The target is Multi-ubiquitin domain-containing protein, from bacteria.

Target sequence: MEHKNDSSKDHGNGHNKVYVIVVNGREKEWNKKEISFKEVVILAFGSYQENNRTCYTVTYTRGNNHKPQGSMVVGDTIRIKHKMIFNVTATDKS

Starting minibinder sequence: SKEEEFREIVESMVRFLEGVVERAEARGVSREARRRLREMMRALRERAAEALRFAGSSARVREGFRRSLRELRREIISYLQELARRRQ

Folding the sequences together gives this model.
């Protein structure tokens, strides 16, 4: 299912919207229409462990109308909405 | 509204932590660990209920509750990480 956005919009020259999202109870600014699993984790902790010993859990609410809440897995990218709320933790799985 | 956003932040944090703790308990924890997790979750729920009662107050008051809830979250997560290390 392909993205329907009008490609005539020029993000490089006139992106007028900065989203505010909440990550683990803190407001964060985000200036893209999408956010990946890795990017959420980096917002939460400042870094992302590339090894196989760390397991991240990511959930969200106040998402877009077709998927207002859910979770993310490694490799996911989702569209964000102003004031979307993320909850994130890291655990040692090995 | 600002009040509704605050309520959703508080409620989603509690539900998230309930899920994390439930999964940790399902993997098996000692009686002492279960007791301590119950105590920390009780404290979190009590603080969240208080925060929700003050959702209509000033932004400064709401931010104070956000900070307090983040501290309780940190304590719960830190303890769960300690329990995970003991399994090795």
């Amino acid at each position: 299912m392909e993205h329907k956005n009008d490609s005539s919009k020029d993000h490089g020259n006139g992106h007028n919207k900065v989203y505010v999202i909440v990550v683990n109870g803190r407001e964060k600014e985000w200036n893209k229409k999408e956010i990946s699993f890795k990017e959420v984790v980096i917002l939460a902790f400042g870094s992302y462990q590339e090894n196989n010993r760390t397991c991240y859990t990511v959930t969200y609410t106040r998402g877009n109308n077709h998927k207002p809440q859910g979770s993310m897995v490694v490799g996911d990218t989702i569209r964000i909405k102003h004031k979307m709320i993320f909850n994130v933790t890291a655990t040692d799985k090995s | 509204s600002k009040e509704e956003e605050f309520r959703e932040i508080v409620e989603s944090m509690v539900r998230f932590l309930e899920g994390v703790v439930e999964r940790a308990e399902a993997r098996g924890v000692s009686r002492e660990a279960r007791r301590r997790l119950r105590e920390m979750m009780r404290a979190l729920r009590e603080r969240a209920a208080e925060a929700l009662r003050f959702a209509g107050s000033s932004a400064r008051v709401r931010e104070g509750f956000r900070r307090s809830l983040r501290e309780l979250r940190r304590e719960i997560i830190s303890y769960l990480q300690e329990l995970a290390r003991r399994r090795q």

All structures and outcomes here are computed predictions, and none comes from a measurement of binding.

The first step, Met13His in the binder's first helix, is predicted to weaken binding greatly. Met13 only grazes target Gly25 and Asn87, yet with histidine there the binder can no longer be placed reliably on the target. A rigid, polar ring may fit poorly where a flexible, nonpolar chain sat. The starting design remains the running best.

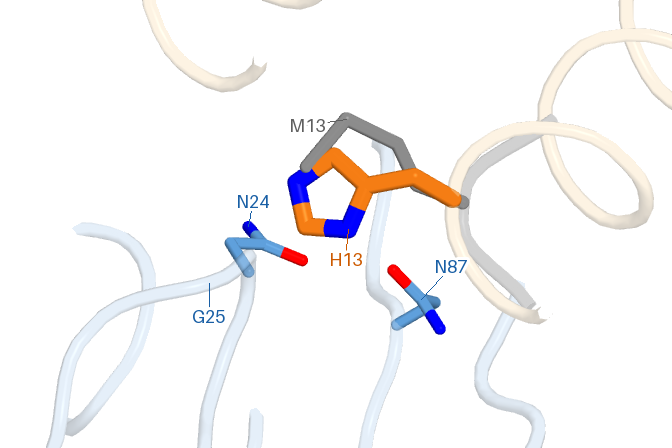
Met13His near target Asn24, Gly25 and Asn87, with the old side chain in gray, the new one in orange and the target's residues in blue. These views use one predicted model apiece and draw its polar contacts as dashes; the description keeps to bonds found in a majority of the models.

The next step pairs Val20Gln with Arg73Asn and is computed to be unfavorable. On the binder's third helix, Arg73 lies against target Asn24 and hydrogen-bonds to the backbone of target Val88; the shorter asparagine keeps no steady contact. On the first helix, Gln20 skims target Thr57 and Thr89, where valine skimmed only Thr89. Binder Ile77 gains contact with Thr89. The lost reach at position 73 is a plausible cost, though the swaps are not separated.

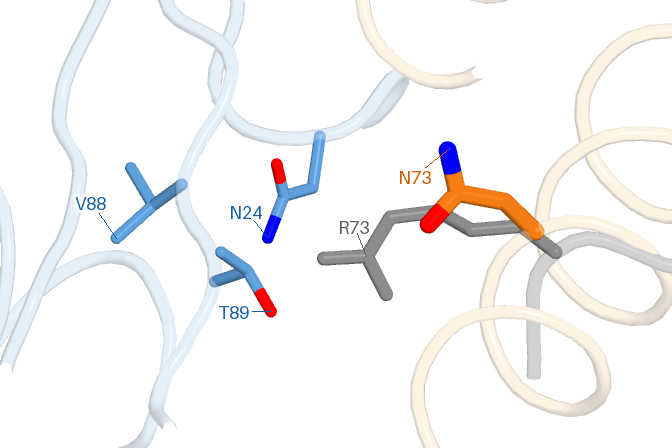
Arg73Asn with target Asn24, Val88 and Thr89.

Ser12Gln and Arg73Thr together are predicted to weaken binding sharply. In the running best, Ser12 on the first helix hydrogen-bonds to target Asn87, while Arg73 reaches target Asn24 and Val88. The variant has no dependable bound arrangement. Glutamine may be too long for the first site, or threonine too short for the second, and neither swap is kept.

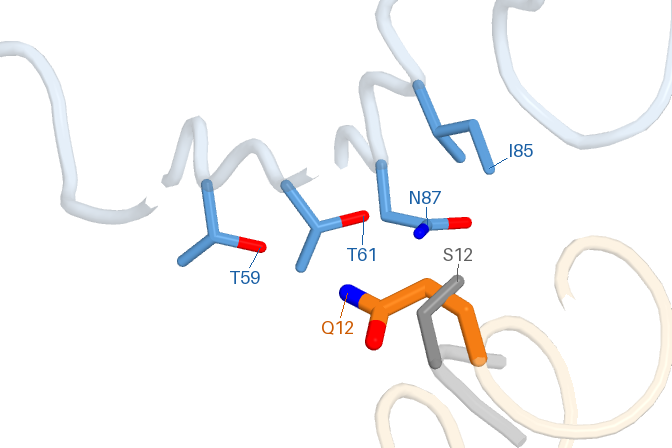
Ser12Gln with target Thr59, Thr61, Ile85 and Asn87.

Phe16Trp is computed to be strongly unfavorable. Binder Phe16 extends from the first helix across the target's strands, touching Thr57, Thr59, Asn87, Val88 and Thr89. With tryptophan, the binder's position becomes uncertain, which suggests that this closely surrounded site lacks room for the larger indole.

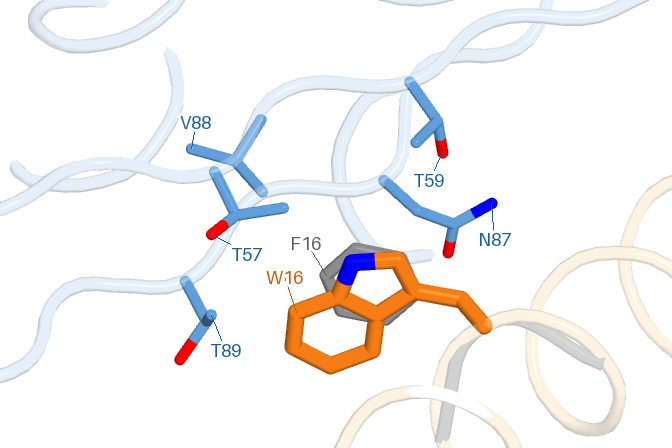
Phe16Trp laid onto the earlier design's pose, with target Thr57, Thr59, Asn87, Val88 and Thr89.

The swap Ile9Pro is predicted to weaken binding by a wide margin. Binder Ile9 rests on a hydrophobic patch formed by target Val22 and Ile85, and the variant yields no trustworthy complex. Proline offers less nonpolar reach and lacks the backbone NH used in helical hydrogen bonding, so it could both uncover the patch and distort the first helix.

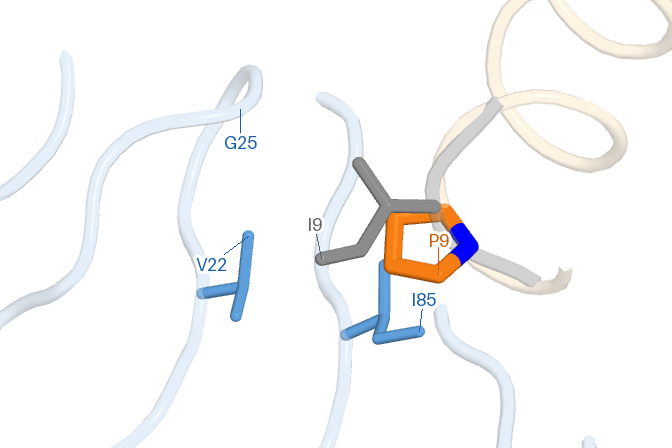
Ile9Pro laid onto the earlier design's pose, with target Val22, Gly25 and Ile85.

Back at binder position 13, Met13Ser is computed to be unfavorable. Serine keeps a faint contact with target Asn87 but loses the one with Gly25. Binder Arg73 gains hydrogen bonds to target Asn24 and Asn87, without making up the difference. Since both histidine and serine fall short, methionine's nonpolar bulk may matter more than its light contacts suggest.

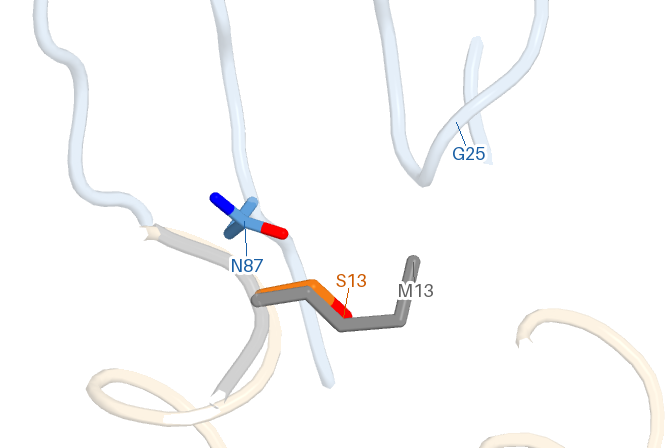
Met13Ser with target Gly25 and Asn87.

A step combining Glu8Gln and Gln88Lys is predicted to weaken binding severely. Binder Glu8, on the first helix, lies along target Arg62 and forms a salt bridge with it, while Gln88 at the binder's C-terminus hydrogen-bonds to target Asp92. The variant cannot be positioned with confidence. Removing the charge that pairs with Arg62 is a reasonable suspect, but the lysine may contribute. The starting design is still the running best.

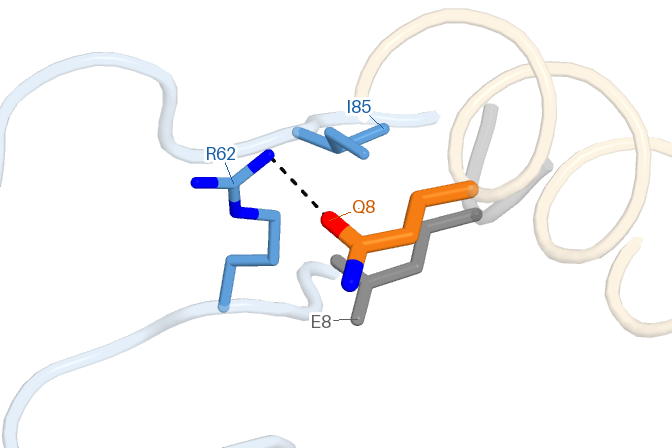
Glu8Gln with target Arg62 and Ile85.

Arg66Leu with Arg73Met, both on the third helix, is predicted to strengthen binding. Leu66 gives up a salt bridge to target Glu27 and only brushes target Gly25. Met73 loses the hydrogen bond to the target's Val88 backbone but lies against both Asn24 and Asn87. Binder Arg70 also settles against target Asn24, and binder Ile77 against target Thr89. Closer packing, with less charge to strip of water, may outweigh the lost polar bonds, although neither swap can be credited alone. Both enter the running best.

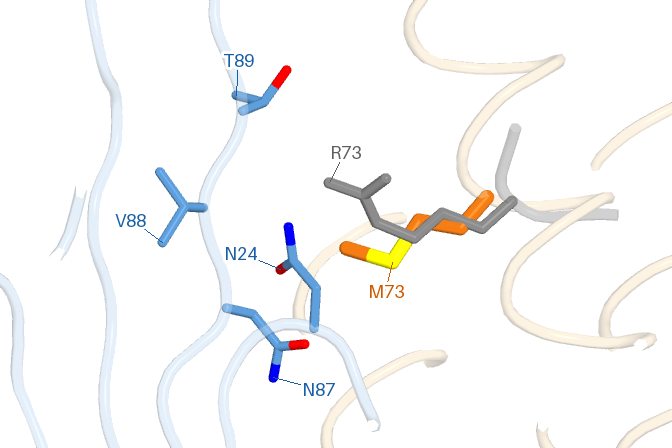
Arg73Met with target Asn24, Asn87, Val88 and Thr89.

Gln88Asn leaves predicted binding about the same. In the new running best, the binder's terminal glutamine sits against target Ser94; the shorter asparagine makes only glancing contact with target Lys93 and Ser94. This meeting of chain ends appears to contribute little, and Gln88 stays.

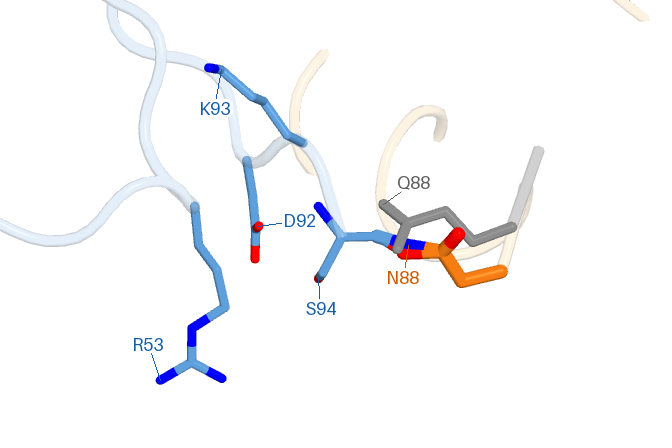
Gln88Asn with target Arg53, Asp92, Lys93 and Ser94.

Taken together, Ile9Tyr and Gln88Gly are computed to be highly unfavorable. The swaps replace the isoleucine covering target Val22 and Ile85 and remove the side chain touching target Ser94. No reliable complex emerges. Tyrosine may be too long and too polar at its tip for the hydrophobic patch, but this step cannot exclude an effect of the glycine.

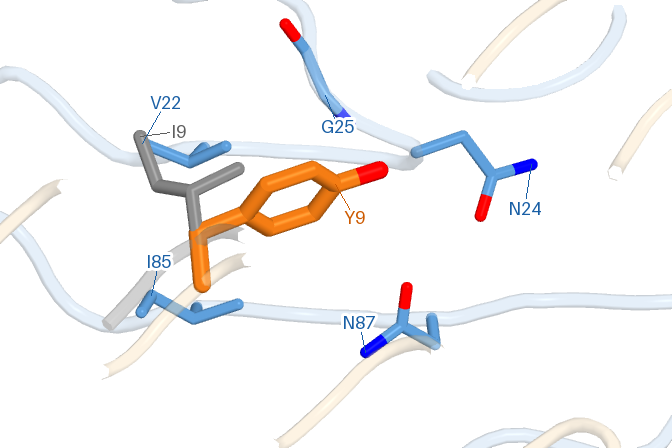
Ile9Tyr with target Val22, Asn24, Gly25, Ile85 and Asn87.

Ile9Tyr, now paired with Gln88Tyr, is again predicted to weaken binding greatly. The binder's placement is once more unresolved, so there are no new contacts to read. The same outcome with very different residues at position 88 points toward the shared Tyr9, and a poor fit against target Val22 and Ile85, as the likelier cause. Neither pair is carried forward.

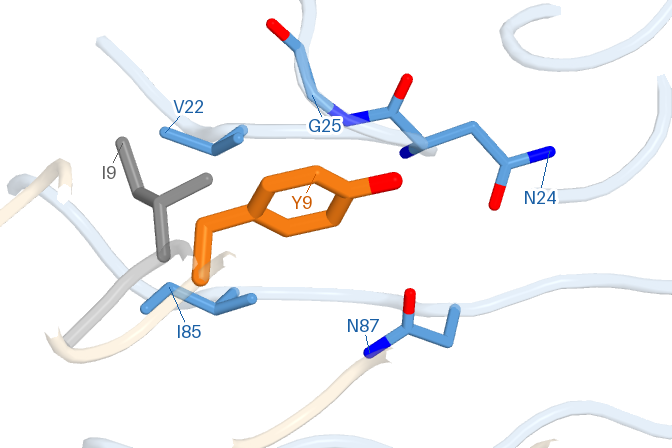
Ile9Tyr in this variant, beside target Val22, Asn24, Gly25, Ile85 and Asn87.

Phe16Tyr is computed to be very unfavorable. The ring still meets target Thr59, Asn87 and Thr89, and it adds contact with Thr57 and a hydrogen bond to Thr89. However, it leaves target Val88, and binder Met73 comes away from target Asn87. Making room for the hydroxyl may shift the ring and its neighbors at a cost greater than the new hydrogen bond repays.

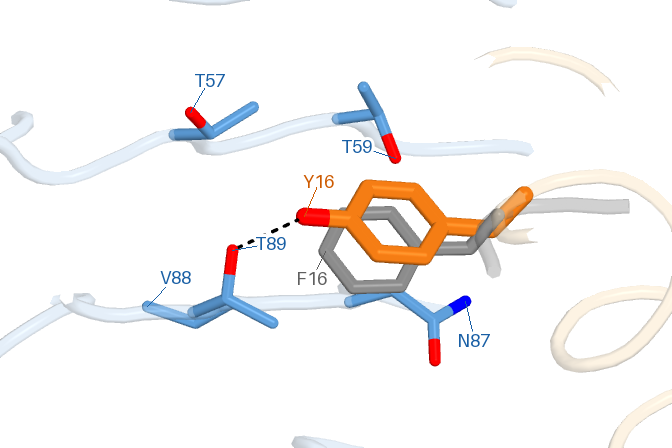
Phe16Tyr with target Thr57, Thr59, Asn87, Val88 and Thr89.

The next swap, Met73Leu, is predicted to weaken binding. Leucine retains target Asn24 but no longer reaches Asn87. Elsewhere, binder Arg74 comes near the like-charged target Arg26, and binder Ala84 gains contact with target Asp92. Along with the earlier asparagine and threonine variants, this suggests that position 73 suits a long, unbranched side chain. Met73 is retained.

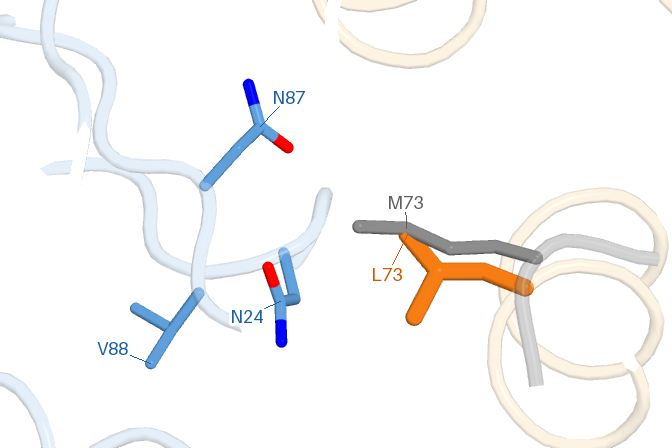
Met73Leu with target Asn24, Asn87 and Val88.

Arg27Ala is computed to be roughly neutral. Neither side chain at this position in the binder's first helix makes lasting contact with the target. Binder Ala84 comes against target Asp92 with no evident benefit, and the running best is unchanged.

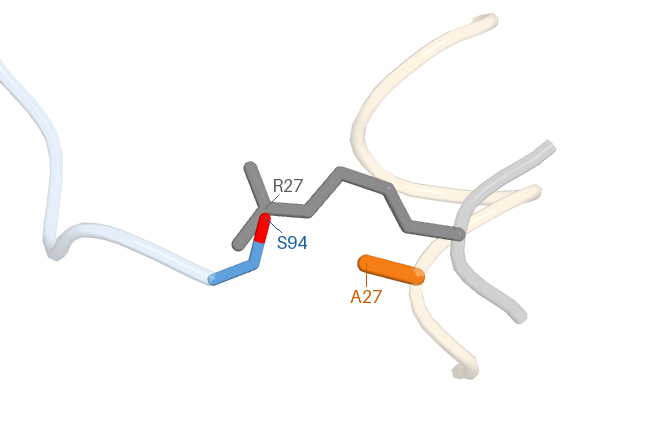
Arg27Ala with target Ser94.

Gly19Lys, also in the first helix, is computed to be favorable. Neither the glycine nor the lysine touches the target consistently. Binder Ala84 gains contact with target Asp92, as it did in the preceding neutral step, and binder Arg70 loses its packing against target Asn24. These contacts do not explain the gain. One possibility is that lysine, a much better helix former than glycine, steadies the helix. Lys19 joins the running best.

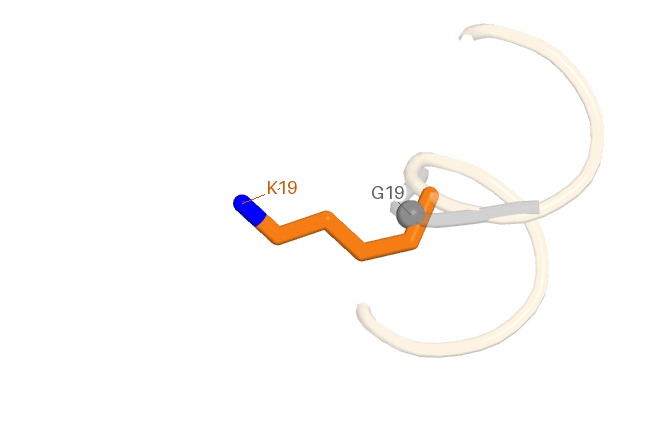
Gly19Lys, with no target residue close enough to be drawn.

On that background, Phe16His is predicted to strengthen binding. Histidine preserves the ring contacts with target Thr59, Asn87 and Val88, adds Thr57, and hydrogen-bonds to Thr59 and Thr89, where phenylalanine offered only packing. Nearby, binder Lys19 now leans on target Thr59, and binder Val20 shifts from target Thr89 to Thr57. Binder Met13 loses contact with target Gly25, and binder Arg70 moves its hydrogen bond from the backbone of Gly25 to that of target Asn24.

A compact ring with its own polar atoms seems to suit this threonine-rich surface, reaching the hydroxyls without the added bulk of tyrosine or tryptophan. His16 is carried forward.

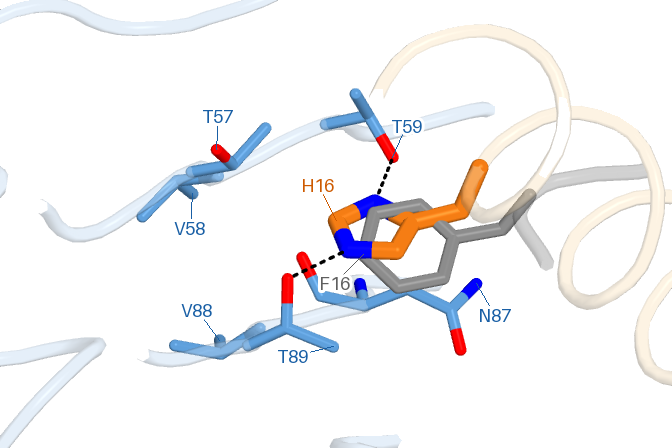
Phe16His with target Thr57, Val58, Thr59, Asn87, Val88 and Thr89.

Glu5Lys together with Leu66Gly is computed to be strongly unfavorable. Binder Glu5, on the first helix, forms a salt bridge with target Lys83 while sitting near the like-charged target Glu27. Lys5 lies against Glu27 and pairs with it instead, giving up Lys83. Gly66 loses leucine's light touch on target Gly25. Further along the third helix, Arg70 loses its hydrogen bond to the target's Asn24 backbone, and Ile77 parts from target Thr91. Glycine may loosen that helix, or the new salt bridge may be a poor trade; both swaps are dropped.

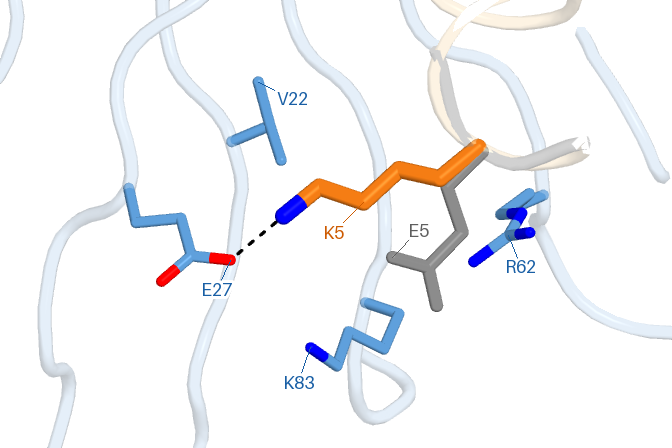
Glu5Lys with target Val22, Glu27, Arg62 and Lys83.

His16Val is predicted to weaken binding substantially. Valine touches target Asn87 and Thr89 but gives up Thr57, Thr59 and Val88, along with histidine's hydrogen bonds. Binder Lys19 leaves target Thr59, and binder Arg70 trades its hydrogen bond to target Asn24 for simple packing. Binder Met13 and Val20 regain target Gly25 and Thr89 respectively, but this does not compensate. Valine is probably too short to span the site, and its side chain offers the threonine hydroxyls no partner. His16 stays.

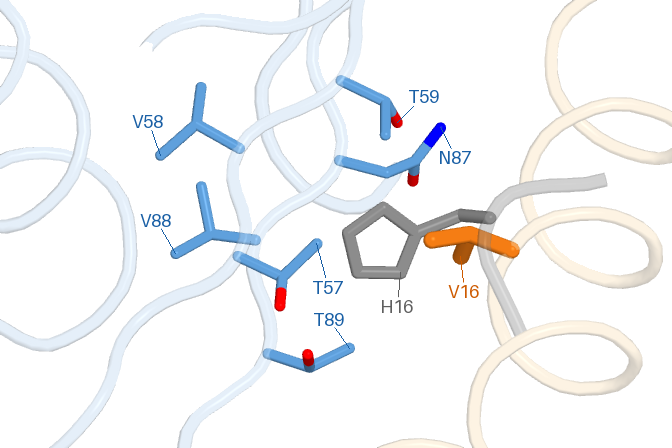
His16Val with target Thr57, Val58, Thr59, Asn87, Val88 and Thr89.

The overall best design carries Phe16His, Gly19Lys, Arg66Leu and Arg73Met. It is predicted to bind far better than the starting design, and its interface is modelled with confidence.

Final sequence: SKEEEFREIVESMVRHLEKVVERAEARGVSREARRRLREMMRALRERAAEALRFAGSSARVREGFLRSLRELMREIISYLQELARRRQ

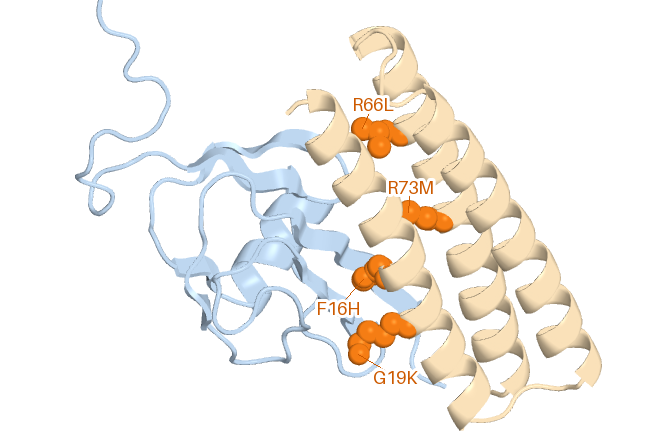
The whole final complex, with the target in pale blue, the binder in pale orange and the side chains that differ from the start as orange spheres.

Against this target, the predictions favor a binder whose first helix fits closely along the exposed strands. The clearest preference is at binder position 16, for a compact ring that can hydrogen-bond to target Thr59 and Thr89: histidine does best, followed by phenylalanine. Position 9 appears to need an aliphatic side chain such as isoleucine over target Val22 and Ile85. The favored design also keeps Ser12 bonded to target Asn87, and Glu5 and Glu8 paired with target Lys83 and Arg62, though these binder residues are changed only in paired swaps. Methionine is preferred at position 13, and lysine over glycine at 19.

On the third helix, the predictions favor Leu66 and Met73 as a pair over the original arginines. Methionine also beats leucine at 73, although it is not among the steady contacts in the final model. There, the helix holds on through Arg70 at target Arg26 and the Asn24 backbone, Ile77 against target Thr89 and Thr91, and Gln81 at target Thr91 and the Ala90 backbone.

The predictions argue against tryptophan, tyrosine or valine at binder position 16, proline and probably tyrosine at 9, histidine or serine at 13, and shorter, branched side chains at 73. They also caution against adding a hydrogen bond or salt bridge at the expense of the surrounding fit.